# An antibody Fv against an RsmD family RNA methyltransferase

A phenylalanine on one of the target's strands, with an arginine next in the chain, gives this site its character: an aromatic surface to pack against, right beside a positive charge. The target is an RsmD family RNA methyltransferase from Brevibacterium luteolum, possibly just one domain of it.

Target sequence: MDLIFADPPYPMPEAEVTAILDACVPLLRDPAALIVFERSSRSPEPRLPERLEVFRHKKVGETALWFLQLRE

Starting Fv: VH: EVQLVESGGGLVQPGGSLRLSCAASGFTFSSSWMHWVRQAPGKGLEWVARIYPDTGVARYADSVKGRFTISADTSKNTAYLQMNSLRAEDTAVYYCAKGLRRSPGAFLEVWGQGTLVTVSS VL: DIQMTQSPSSLSASVGDRVTITCRASQDIESNFLTYLAWYQQKPGKAPKLLIYWEDELASGVPSRFSGSGSGTDFTLTISSLQPEDFATYYCQQSGRSPWTFGQGTKVEIK

A model of the two together, with the target as the first chain:
């Protein structure tokens, strides 16, 4: 899978966000695969599972987009 | 220090073959996108091919598809470009380049010095 | 294929000048809020050097006088105060759609 868009409903505990992202890791088969994680611009950076890292962050109005990829 | 050193360029007749090498050091080769980009004399840049050495997944520009093969040997930290059925329009300086590891885009972070390939009768 | 067209083809400028180079893509190169655009600098006899990626992000070690901007199909590289070491040829590049393509280059010369 080359792209996953994750837009969990609010409010969601940080541990559940991390668990959702961790469940996405096995779905990233292509080395260039990425996750677009969307949350409120007022929310902190998501707490990532060990296998993921942020490679870009953007604020679009009230929304923050966190772009995630597999860590080596 | 990240280094990329190309070799194997030279003069070859149309229809001939040539293999370029790109010796890499200073980074984790197996998990870095490796690219070839060429530049004809006095002209701009043209992307040629890329490979992810760990998986062998490769992509090619339409202009070289079927004639060129990119490969990687992770035991030697070396990428290769096998060029067959060469044409005059393949004449160029060939650069190898390392992709930016934190990005899925083809952004070329480090480049070698280039090796000249001349295809002429 | 996506054609990348730079303007101007060349320009003459003095040290300290503000320099602006534009790049137009024949199709939109934004996908999933990511803009697949880079800028490279190349001096004669040398390999290109990455300056900017993701449209506006400076590569490591690149001076802050370089900046990128744009949207959709129109992009700009700006050098806020030209320095002697900035006289070179500049290329934009898209990697949003295969095959990845470069602009034809803009040569920045000393006046």
């Amino acid at each position: 899978m080359d792209l996953i868009f994750a837009d969990p409903p609010y409010p969601m505990p940080e541990a559940e966000v991390t668990a959702i992202l961790d469940a996405c890791v096995p779905l990233l088969r292509d080395p260039a695969a990425l996750i677009v994680f969307e949350r409120s611009s007022r929310s902190p950076e998501p707490r990532l599972p060990e296998r993921l890292e942020v490679f870009r962050h953007k604020k679009v109005g009230e929304t923050a987009l966190w772009f995630l990829q597999l860590r080596e | 220090e990240v280094q990329l050193v190309e070799s194997g360029g030279g003069l070859v007749q149309p229809g001939g073959s040539l293999r370029l090498s790109c010796a890499a050091s200073g980074f984790t080769f197996s998990s870095s996108w490796m690219h070839w980009v060429r530049q004809a004399p006095g002209k701009g840049l043209e992307w040629v091919a890329r490979i992810y050495p760990d998986t062998g997944v490769a992509r090619y520009a339409d202009s070289v598809k079927g004639r060129f093969t990119i490969s990687a040997d992770t035991s030697k930290n070396t990428a290769y470009l096998q060029m067959n059925s060469l044409r005059a329009e393949d004449t160029a300086v060939y650069y190898c380049a390392k992709g930016l590891r934190r990005s899925p885009g083809a952004f070329l972070e480090v480049w070698g010095q280039g090796t000249l390939v001349t295809v002429s009768s | 294929d996506i054609q990348m067209t730079q303007s101007p083809s060349s320009l003459s400028a003095s040290v300290g000048d503000r320099v602006t180079i534009t790049c137009r893509a024949s199709q939109d190169i934004e996908s999933n809020f990511l803009t697949y655009l880079a800028w490279y600098q190349q001096k004669p006899g040398k390999a290109p050097k990455l300056l900017i990626y993701w449209e506006d992000e400076l590569a490591s070690g690149v001076p802050s006088r370089f900046s990128g901007s744009g949207s959709g199909t129109d992009f700009t590289l700006t050098i806020s105060s030209l320095q002697p070491e900035d006289f070179a040829t500049y290329y934009c590049q898209q990697s949003g759609r295969s095959p990845w393509t470069f602009g034809q280059g803009t040569k920045v010369e000393i006046k």

All structures and outcomes here are computed, with effects on binding predicted by scoring modelled interfaces. Numbering runs sequentially along each chain. Antibody residues are marked heavy or light, and unmarked residues belong to the target.

At the start, heavy CDR-H3 contacts Phe55, Gln69 and Glu72, light CDR-L1 lies against Leu65 and Phe67, and light CDR-L2 meets Phe55 and Arg56. A script mutates the running best, and mutations carry forward only when the new design scores above it.

## 1. Heavy Trp33→Tyr, Arg102→Lys and Gly105→Ala

Heavy Trp33 packs on Pro31, heavy Arg102 pairs with Glu53 and hydrogen-bonds to Gln69 through its backbone, and heavy Gly105 has no steady contact. The design scores below the starting Fv. It yields no reliable pose, so the cost of these conservative changes cannot be traced.

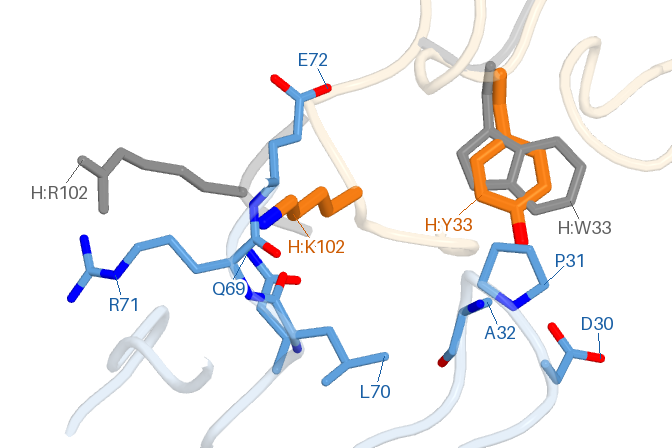
Heavy Arg102→Lys and Trp33→Tyr overlaid on the earlier pose near Pro31 and Gln69, with old side chains gray, new ones orange and target residues blue. Here and below, any dashes link polar atoms that lie close in one sampled model; a bond that most other predictions lack is treated as absent in the text.

## 2. Heavy Arg102→Ser and Ser103→Arg, light Ser31→Asp

Heavy Arg102 holds the Glu53 salt bridge, heavy Ser103 grazes Phe55 and Gln69, and light Ser31 has no stable contact. The design scores about level with the start. The bridge goes, but heavy Ser102 packs on Phe55, while heavy Arg103 meets Ala32 and takes over the backbone bond to Gln69. Gains and losses may cancel.

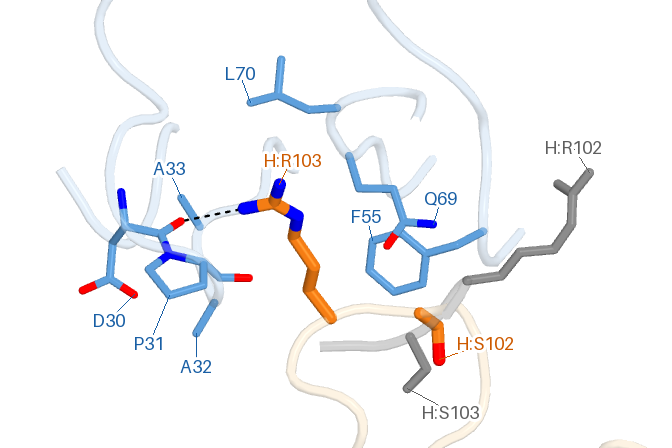
Heavy Ser103→Arg and Arg102→Ser near Ala32, Phe55 and Gln69.

## 3. Heavy Ser103→Gly and Ala106→Asp

Within CDR-H3, heavy Ser103 only brushes Phe55 and Gln69, and heavy Ala106 makes no lasting contact. This pair scores above the start and becomes the running best. Heavy Gly103 forms a backbone hydrogen bond to Gln69 and heavy Arg101 gains one to the Leu70 backbone, though heavy Pro104 leaves Phe55. Glycine's flexibility may help the loop settle against the strand, but heavy Asp106 could also contribute without touching the target.

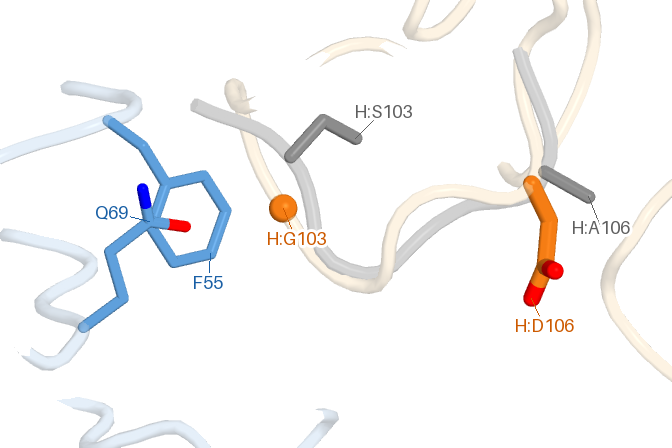
Heavy Ser103→Gly and Ala106→Asp with Phe55 and Gln69.

## 4. Light Asn32→Asp, Phe33→Tyr and Leu34→Val

In CDR-L1, light Asn32 rests on Leu3, light Phe33 packs on Leu65 and bonds to Lys58 through its backbone, and light Leu34 touches Phe67. The result scores far below the running best, without a trustworthy pose. Adding a charge and a hydroxyl while shortening the leucine plausibly suits this hydrophobic patch poorly.

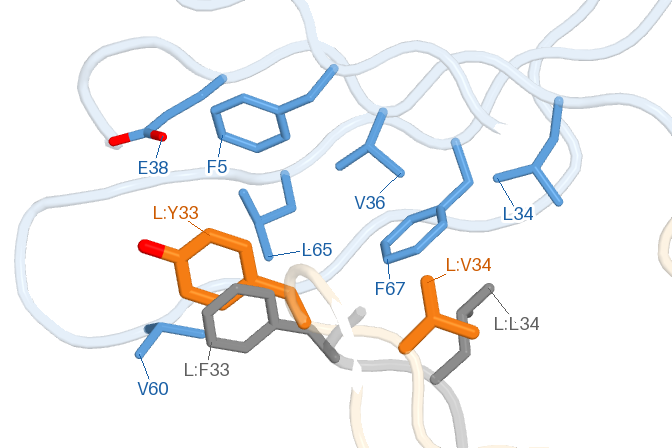
Light Phe33→Tyr and Leu34→Val near Val36, Leu65 and Phe67.

## 5. Heavy Thr28→His and Trp33→Val, light Trp54→Gln

Heavy Thr28 skims Glu72, heavy Trp33 lies on Pro31, and light Trp54 covers Phe55 and Arg56. The design scores far below the running best. Heavy Val33 no longer reaches Pro31, and light Gln54 packs and hydrogen-bonds at Arg56 but loses Phe55. Removing both large rings probably sacrifices too much packing.

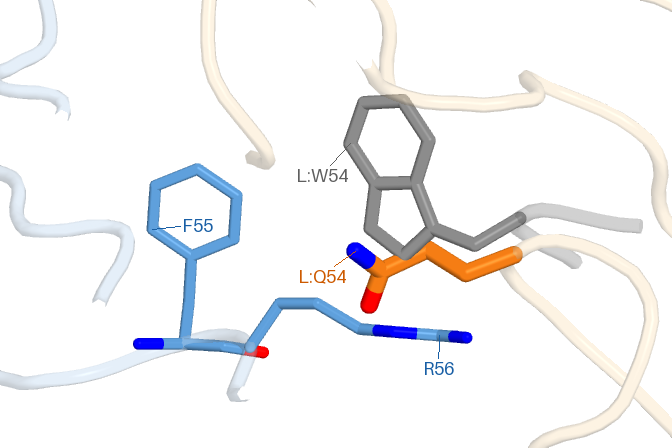
Light Trp54→Gln beside Phe55 and Arg56.

## 6. Heavy Tyr52→Trp, Arg101→Asn and Pro104→Val

Heavy Tyr52 sits against Pro31 and heavy Pro104 against Ala32, while heavy Arg101 hydrogen-bonds to Gln69 and Leu70 and packs on Glu72. Together the mutations score far below the running best. No dependable pose emerges. Asparagine lacks arginine's reach and charge near Glu72, and valine frees a backbone that proline restrained; either could matter.

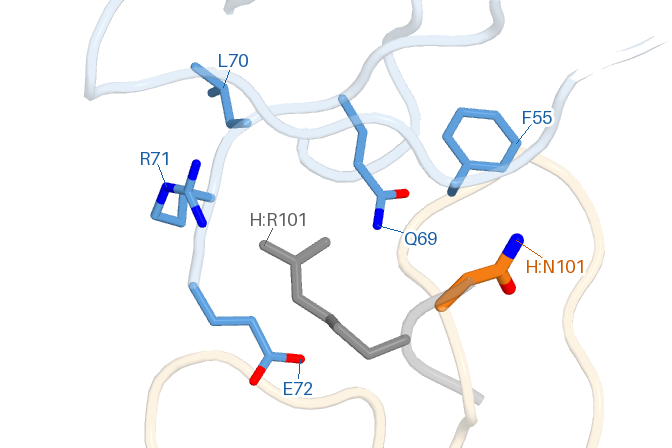
Heavy Arg101→Asn near Gln69, Leu70 and Glu72.

## 7. Heavy Trp33→Tyr and Glu109→Asp, light Ser31→Glu

Of these residues, only heavy Trp33 steadily touches the target, at Pro31. The design scores above the running best and replaces it. Heavy Tyr33 keeps that packing, heavy Arg101 adds a hydrogen bond to Gln69, and heavy Pro104 returns to Phe55. Neither new acid makes a steady contact, so any effect they have is probably indirect. The same tyrosine appears in design 1, which suggests that its companions matter.

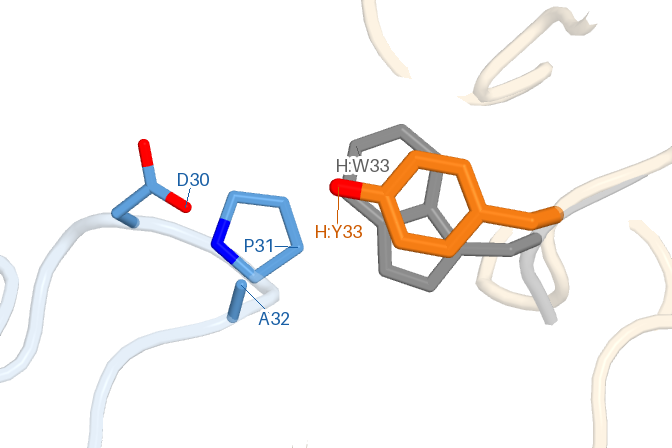
Heavy Trp33→Tyr with Asp30, Pro31 and Ala32.

## 8. Heavy Gly99→Thr and Gly105→Ala, light Ala59→His

None of the original residues has a steady target contact. The design scores about even with the running best. The replacements also stay off the target, and heavy Arg101 loses its newest bond to Gln69 at no evident cost. These positions seem to have room for such changes.

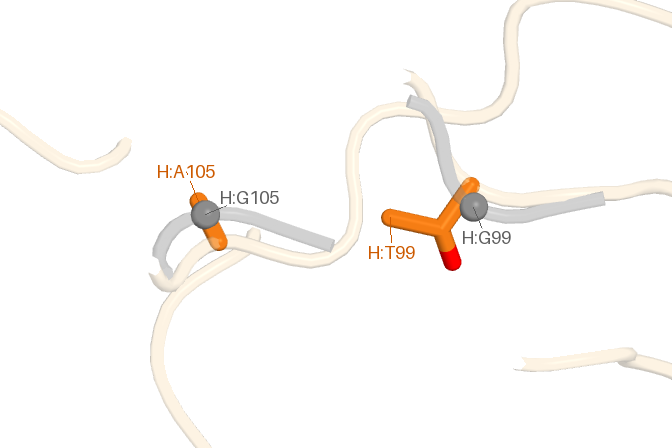
Heavy Gly99→Thr and Gly105→Ala, with no target residue near enough to draw.

## 9. Heavy Tyr33→Arg, light Phe33→Gln and Trp54→Gln

Heavy Tyr33 packs on Pro31, light Phe33 on Leu65 and Phe67, and light Trp54 on Phe55 and Arg56. This combination scores far below the running best. Heavy Arg33 loses Pro31, and light Gln54 again gives up Phe55. Light Gln33 keeps its neighbours and adds a hydrogen bond to Lys58, but a polar amide is probably a poor substitute for a ring on this greasy surface.

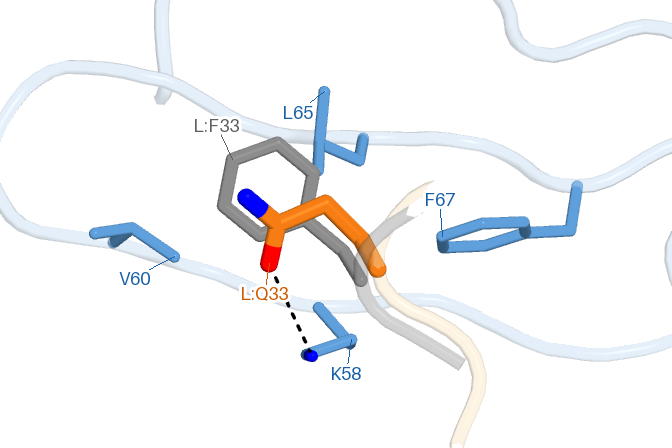
Light Phe33→Gln among Lys58, Leu65 and Phe67.

## 10. Heavy Tyr33→Leu and Arg101→Lys, light Leu34→Arg

Heavy Tyr33 contacts Pro31, heavy Arg101 runs along Gln69, Leu70 and Glu72, and light Leu34 lies against Phe55 and Phe67. The design scores far below the running best and has no reliable pose. Light Arg34 would bring a charge to the phenylalanines, close to the like charge of Arg56, and lysine has less hydrogen-bonding capacity than arginine. Both are plausible liabilities.

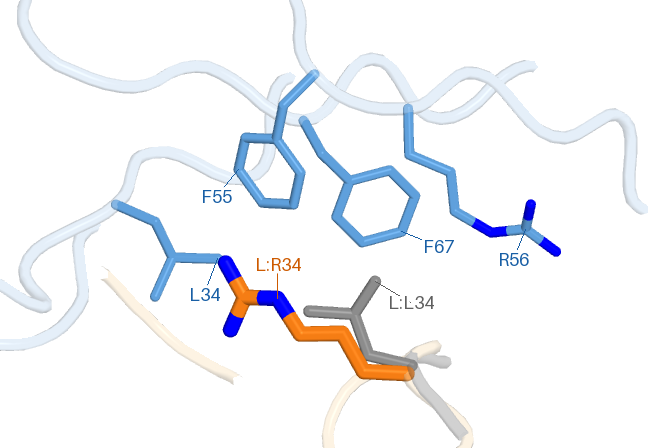
Light Leu34→Arg overlaid on the earlier pose, near Phe55, Arg56 and Phe67.

## 11. Heavy Tyr33→Thr and Tyr52→Phe, light Leu34→Phe

Both heavy tyrosines pack on Pro31, and light Leu34 on Phe55 and Phe67. The design scores below the running best. Light Phe34 extends its contacts to target Leu34 and Arg56, but both heavy replacements lose Pro31, and light Phe33 loses its backbone bond to Lys58. The larger ring may nudge CDR-L1 out of place, or the cost may lie at Pro31.

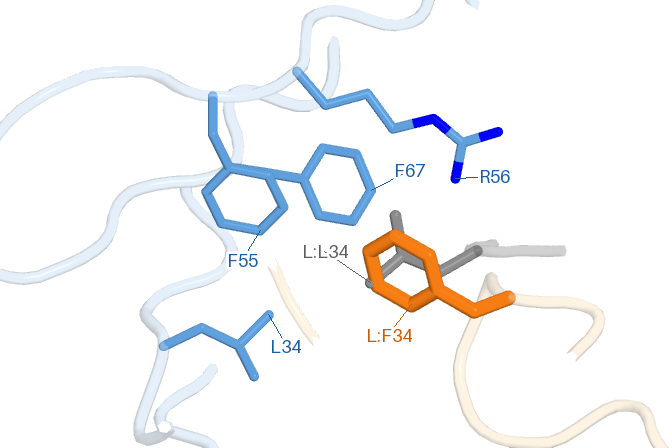
Light Leu34→Phe against the target's Leu34, Phe55, Arg56 and Phe67.

## 12. Heavy Tyr33→Arg and Gly99→Asp, light Gly96→Val

Heavy Tyr33 rests on Pro31, and neither glycine touches the target consistently. The design scores above the running best and takes its place. The contacts do not explain why: heavy Arg33 merely grazes Ala32, and the other new residues make no steady contact. Heavy Arg33 and Asp99 might stabilize each other, or replacing glycines might stiffen the loops. This result also points toward the light-chain mutations as the trouble in design 9.

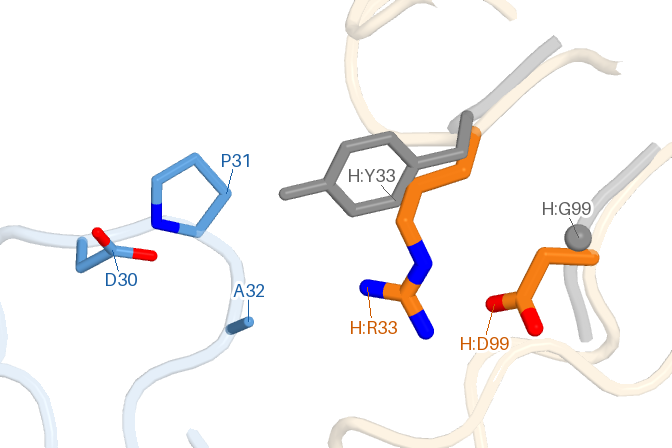
Heavy Tyr33→Arg and Gly99→Asp near Asp30, Pro31 and Ala32.

## 13. Heavy Ser31→Asp, light Phe33→His and Glu57→Ser

Heavy Ser31 hydrogen-bonds to Glu72, light Phe33 packs on Leu65 and Phe67, and light Glu57 forms a salt bridge with Arg56. The design scores below the running best. Light His33 retains the old contacts, but heavy Asp31 sets a negative charge beside Glu72, and light Ser57 offers Arg56 only a hydrogen bond. Poorer charge matching at both ends of the site is a likely cause.

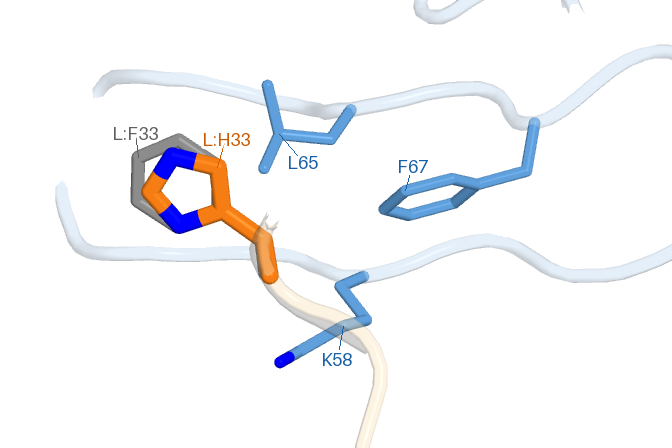
Light Phe33→His with Lys58, Leu65 and Phe67.

## 14. Heavy Arg33→Trp and Arg102→Gln

Heavy Arg33 brushes Ala32, while heavy Arg102 by now packs on Phe55 and hydrogen-bonds to its backbone. The pair scores below the running best. The restored tryptophan does not recover Pro31, and heavy Gln102 only skims Val54, Phe55 and Gln69. A looser hold on Phe55 may contribute, though design 2 shows that this arginine can be replaced in another setting.

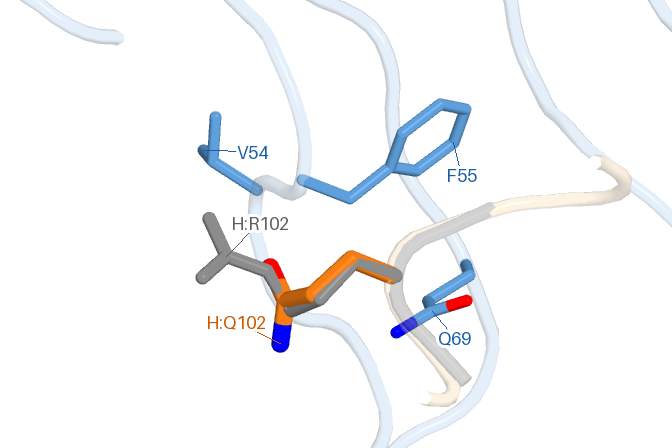
Heavy Arg102→Gln near Val54, Phe55 and Gln69.

## 15. Heavy Gly103→Arg, light Ala59→Asp

Heavy Gly103 makes a backbone bond to Gln69, and light Ala59 stays clear of the target. The design scores below the running best, and the pose shifts. Heavy Arg103 packs on Phe55 instead of bonding to Gln69, heavy Arg102 takes over Glu53 from heavy Arg101, and heavy Tyr52 leaves Pro31. Design 2 accommodates this arginine beside a serine, so three consecutive arginines may be what unsettles the loop.

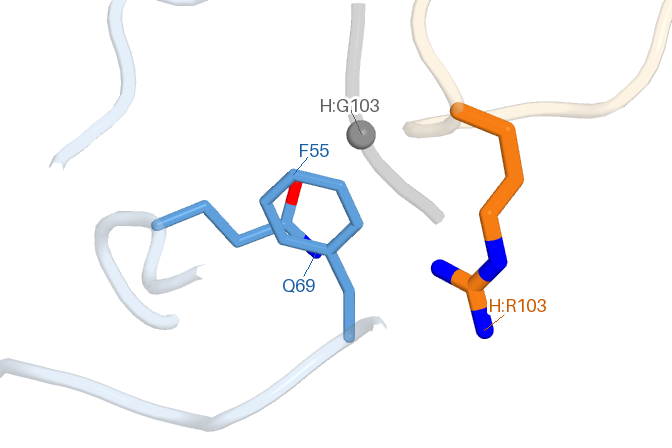
Heavy Gly103→Arg beside Phe55 and Gln69.

## 16. Heavy Gly103→Met, light Trp54→Tyr and Glu57→Tyr

Heavy Gly103 bonds to Gln69, light Trp54 spans Phe55 and Arg56, and light Glu57 pairs with Arg56. The variant scores far below the running best, with no convincing pose. It removes a charge partner for Arg56, shrinks the ring beside it and adds bulk to CDR-H3, and these effects cannot be separated.

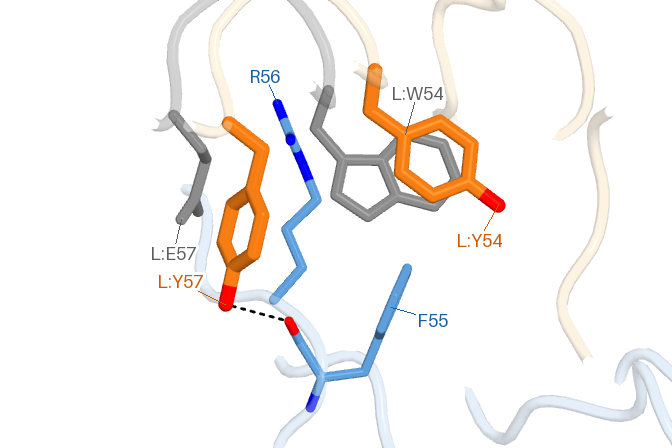
Light Trp54→Tyr and Glu57→Tyr at Phe55 and Arg56.

## 17. Heavy Ser31→Gln, light Trp54→Met and Glu57→Tyr

Heavy Ser31 bonds to Glu72, while light Trp54 and Glu57 supply packing and charge around Arg56. The design scores far below the running best. Heavy Gln31 loses Glu72. Light Met54 still touches Phe55 and Arg56, and light Tyr57 packs on Arg56 and bonds to the His57 backbone. These contacts apparently cannot make up for the broad indole, the salt bridge and the serine's bond.

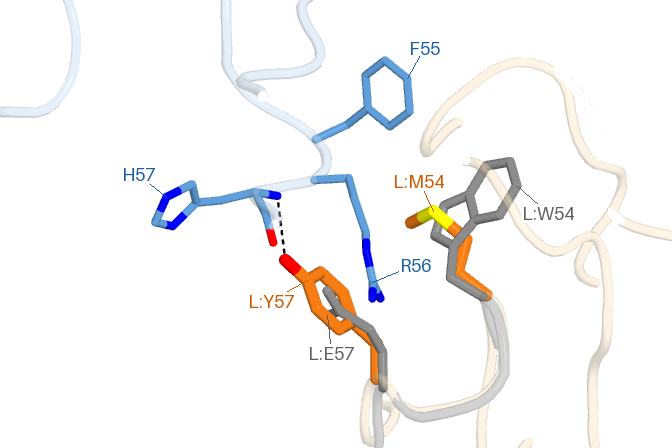
Light Trp54→Met and Glu57→Tyr with Phe55, Arg56 and His57.

## 18. Heavy Arg33→Ile and Pro104→Ile, light Trp54→Phe

Heavy Arg33 grazes Ala32, and heavy Pro104 and light Trp54 both pack on Phe55, the tryptophan also meeting Arg56. This design scores far below the running best and gives no reliable pose. The replacements are all hydrophobic, so shape and loop rigidity may matter around Phe55 as much as greasiness.

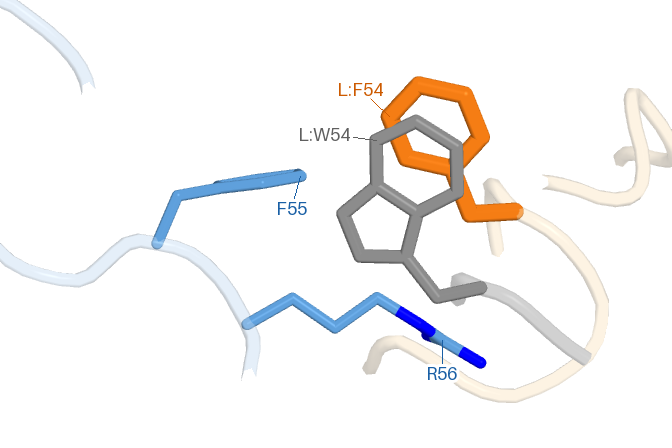
Light Trp54→Phe next to Phe55 and Arg56.

## What this target wants from a binder

Design 12 is the best overall, scoring far above the start with a confidently predicted interface. It carries heavy Trp33→Arg, Gly99→Asp, Ser103→Gly, Ala106→Asp and Glu109→Asp, with light Ser31→Glu and Gly96→Val.

Final Fv: VH: EVQLVESGGGLVQPGGSLRLSCAASGFTFSSSRMHWVRQAPGKGLEWVARIYPDTGVARYADSVKGRFTISADTSKNTAYLQMNSLRAEDTAVYYCAKDLRRGPGDFLDVWGQGTLVTVSS VL: DIQMTQSPSSLSASVGDRVTITCRASQDIEENFLTYLAWYQQKPGKAPKLLIYWEDELASGVPSRFSGSGSGTDFTLTISSLQPEDFATYYCQQSVRSPWTFGQGTKVEIK

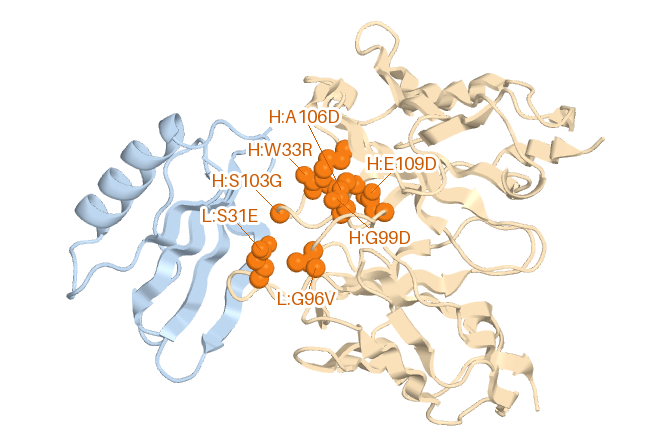
The final complex, with the target pale blue, the binder pale orange and side chains that differ from the start as orange spheres.

Of the changed residues, only heavy Gly103 makes a steady target contact, so the predicted gain probably comes largely from supporting the existing interface. Mutations always came in groups, which leaves each single-position preference an inference.

On the light chain, the predictions favor hydrophobic cover for the strands: light Phe33 on Leu65 and Phe67, light Leu34 on Phe55 and Phe67, and light Trp54 across Phe55 and Arg56. Every design replacing that tryptophan scores far below its parent. Arg56 appears best served by acids, here light Asp56 and Glu57.

On the heavy chain, they favor the long, positive heavy Arg101 reaching Glu53 and Glu72, with heavy Arg102 and Pro104 against Phe55 and a flexible heavy Gly103 bonding to Gln69. At the rim, a small hydroxyl at heavy Ser31 suits Glu72, and heavy Tyr52 covers Pro31.

The predictions argue against polar or charged side chains on the hydrophobic patch, an acid beside Glu72, fewer acids around Arg56, and crowding the tip of CDR-H3.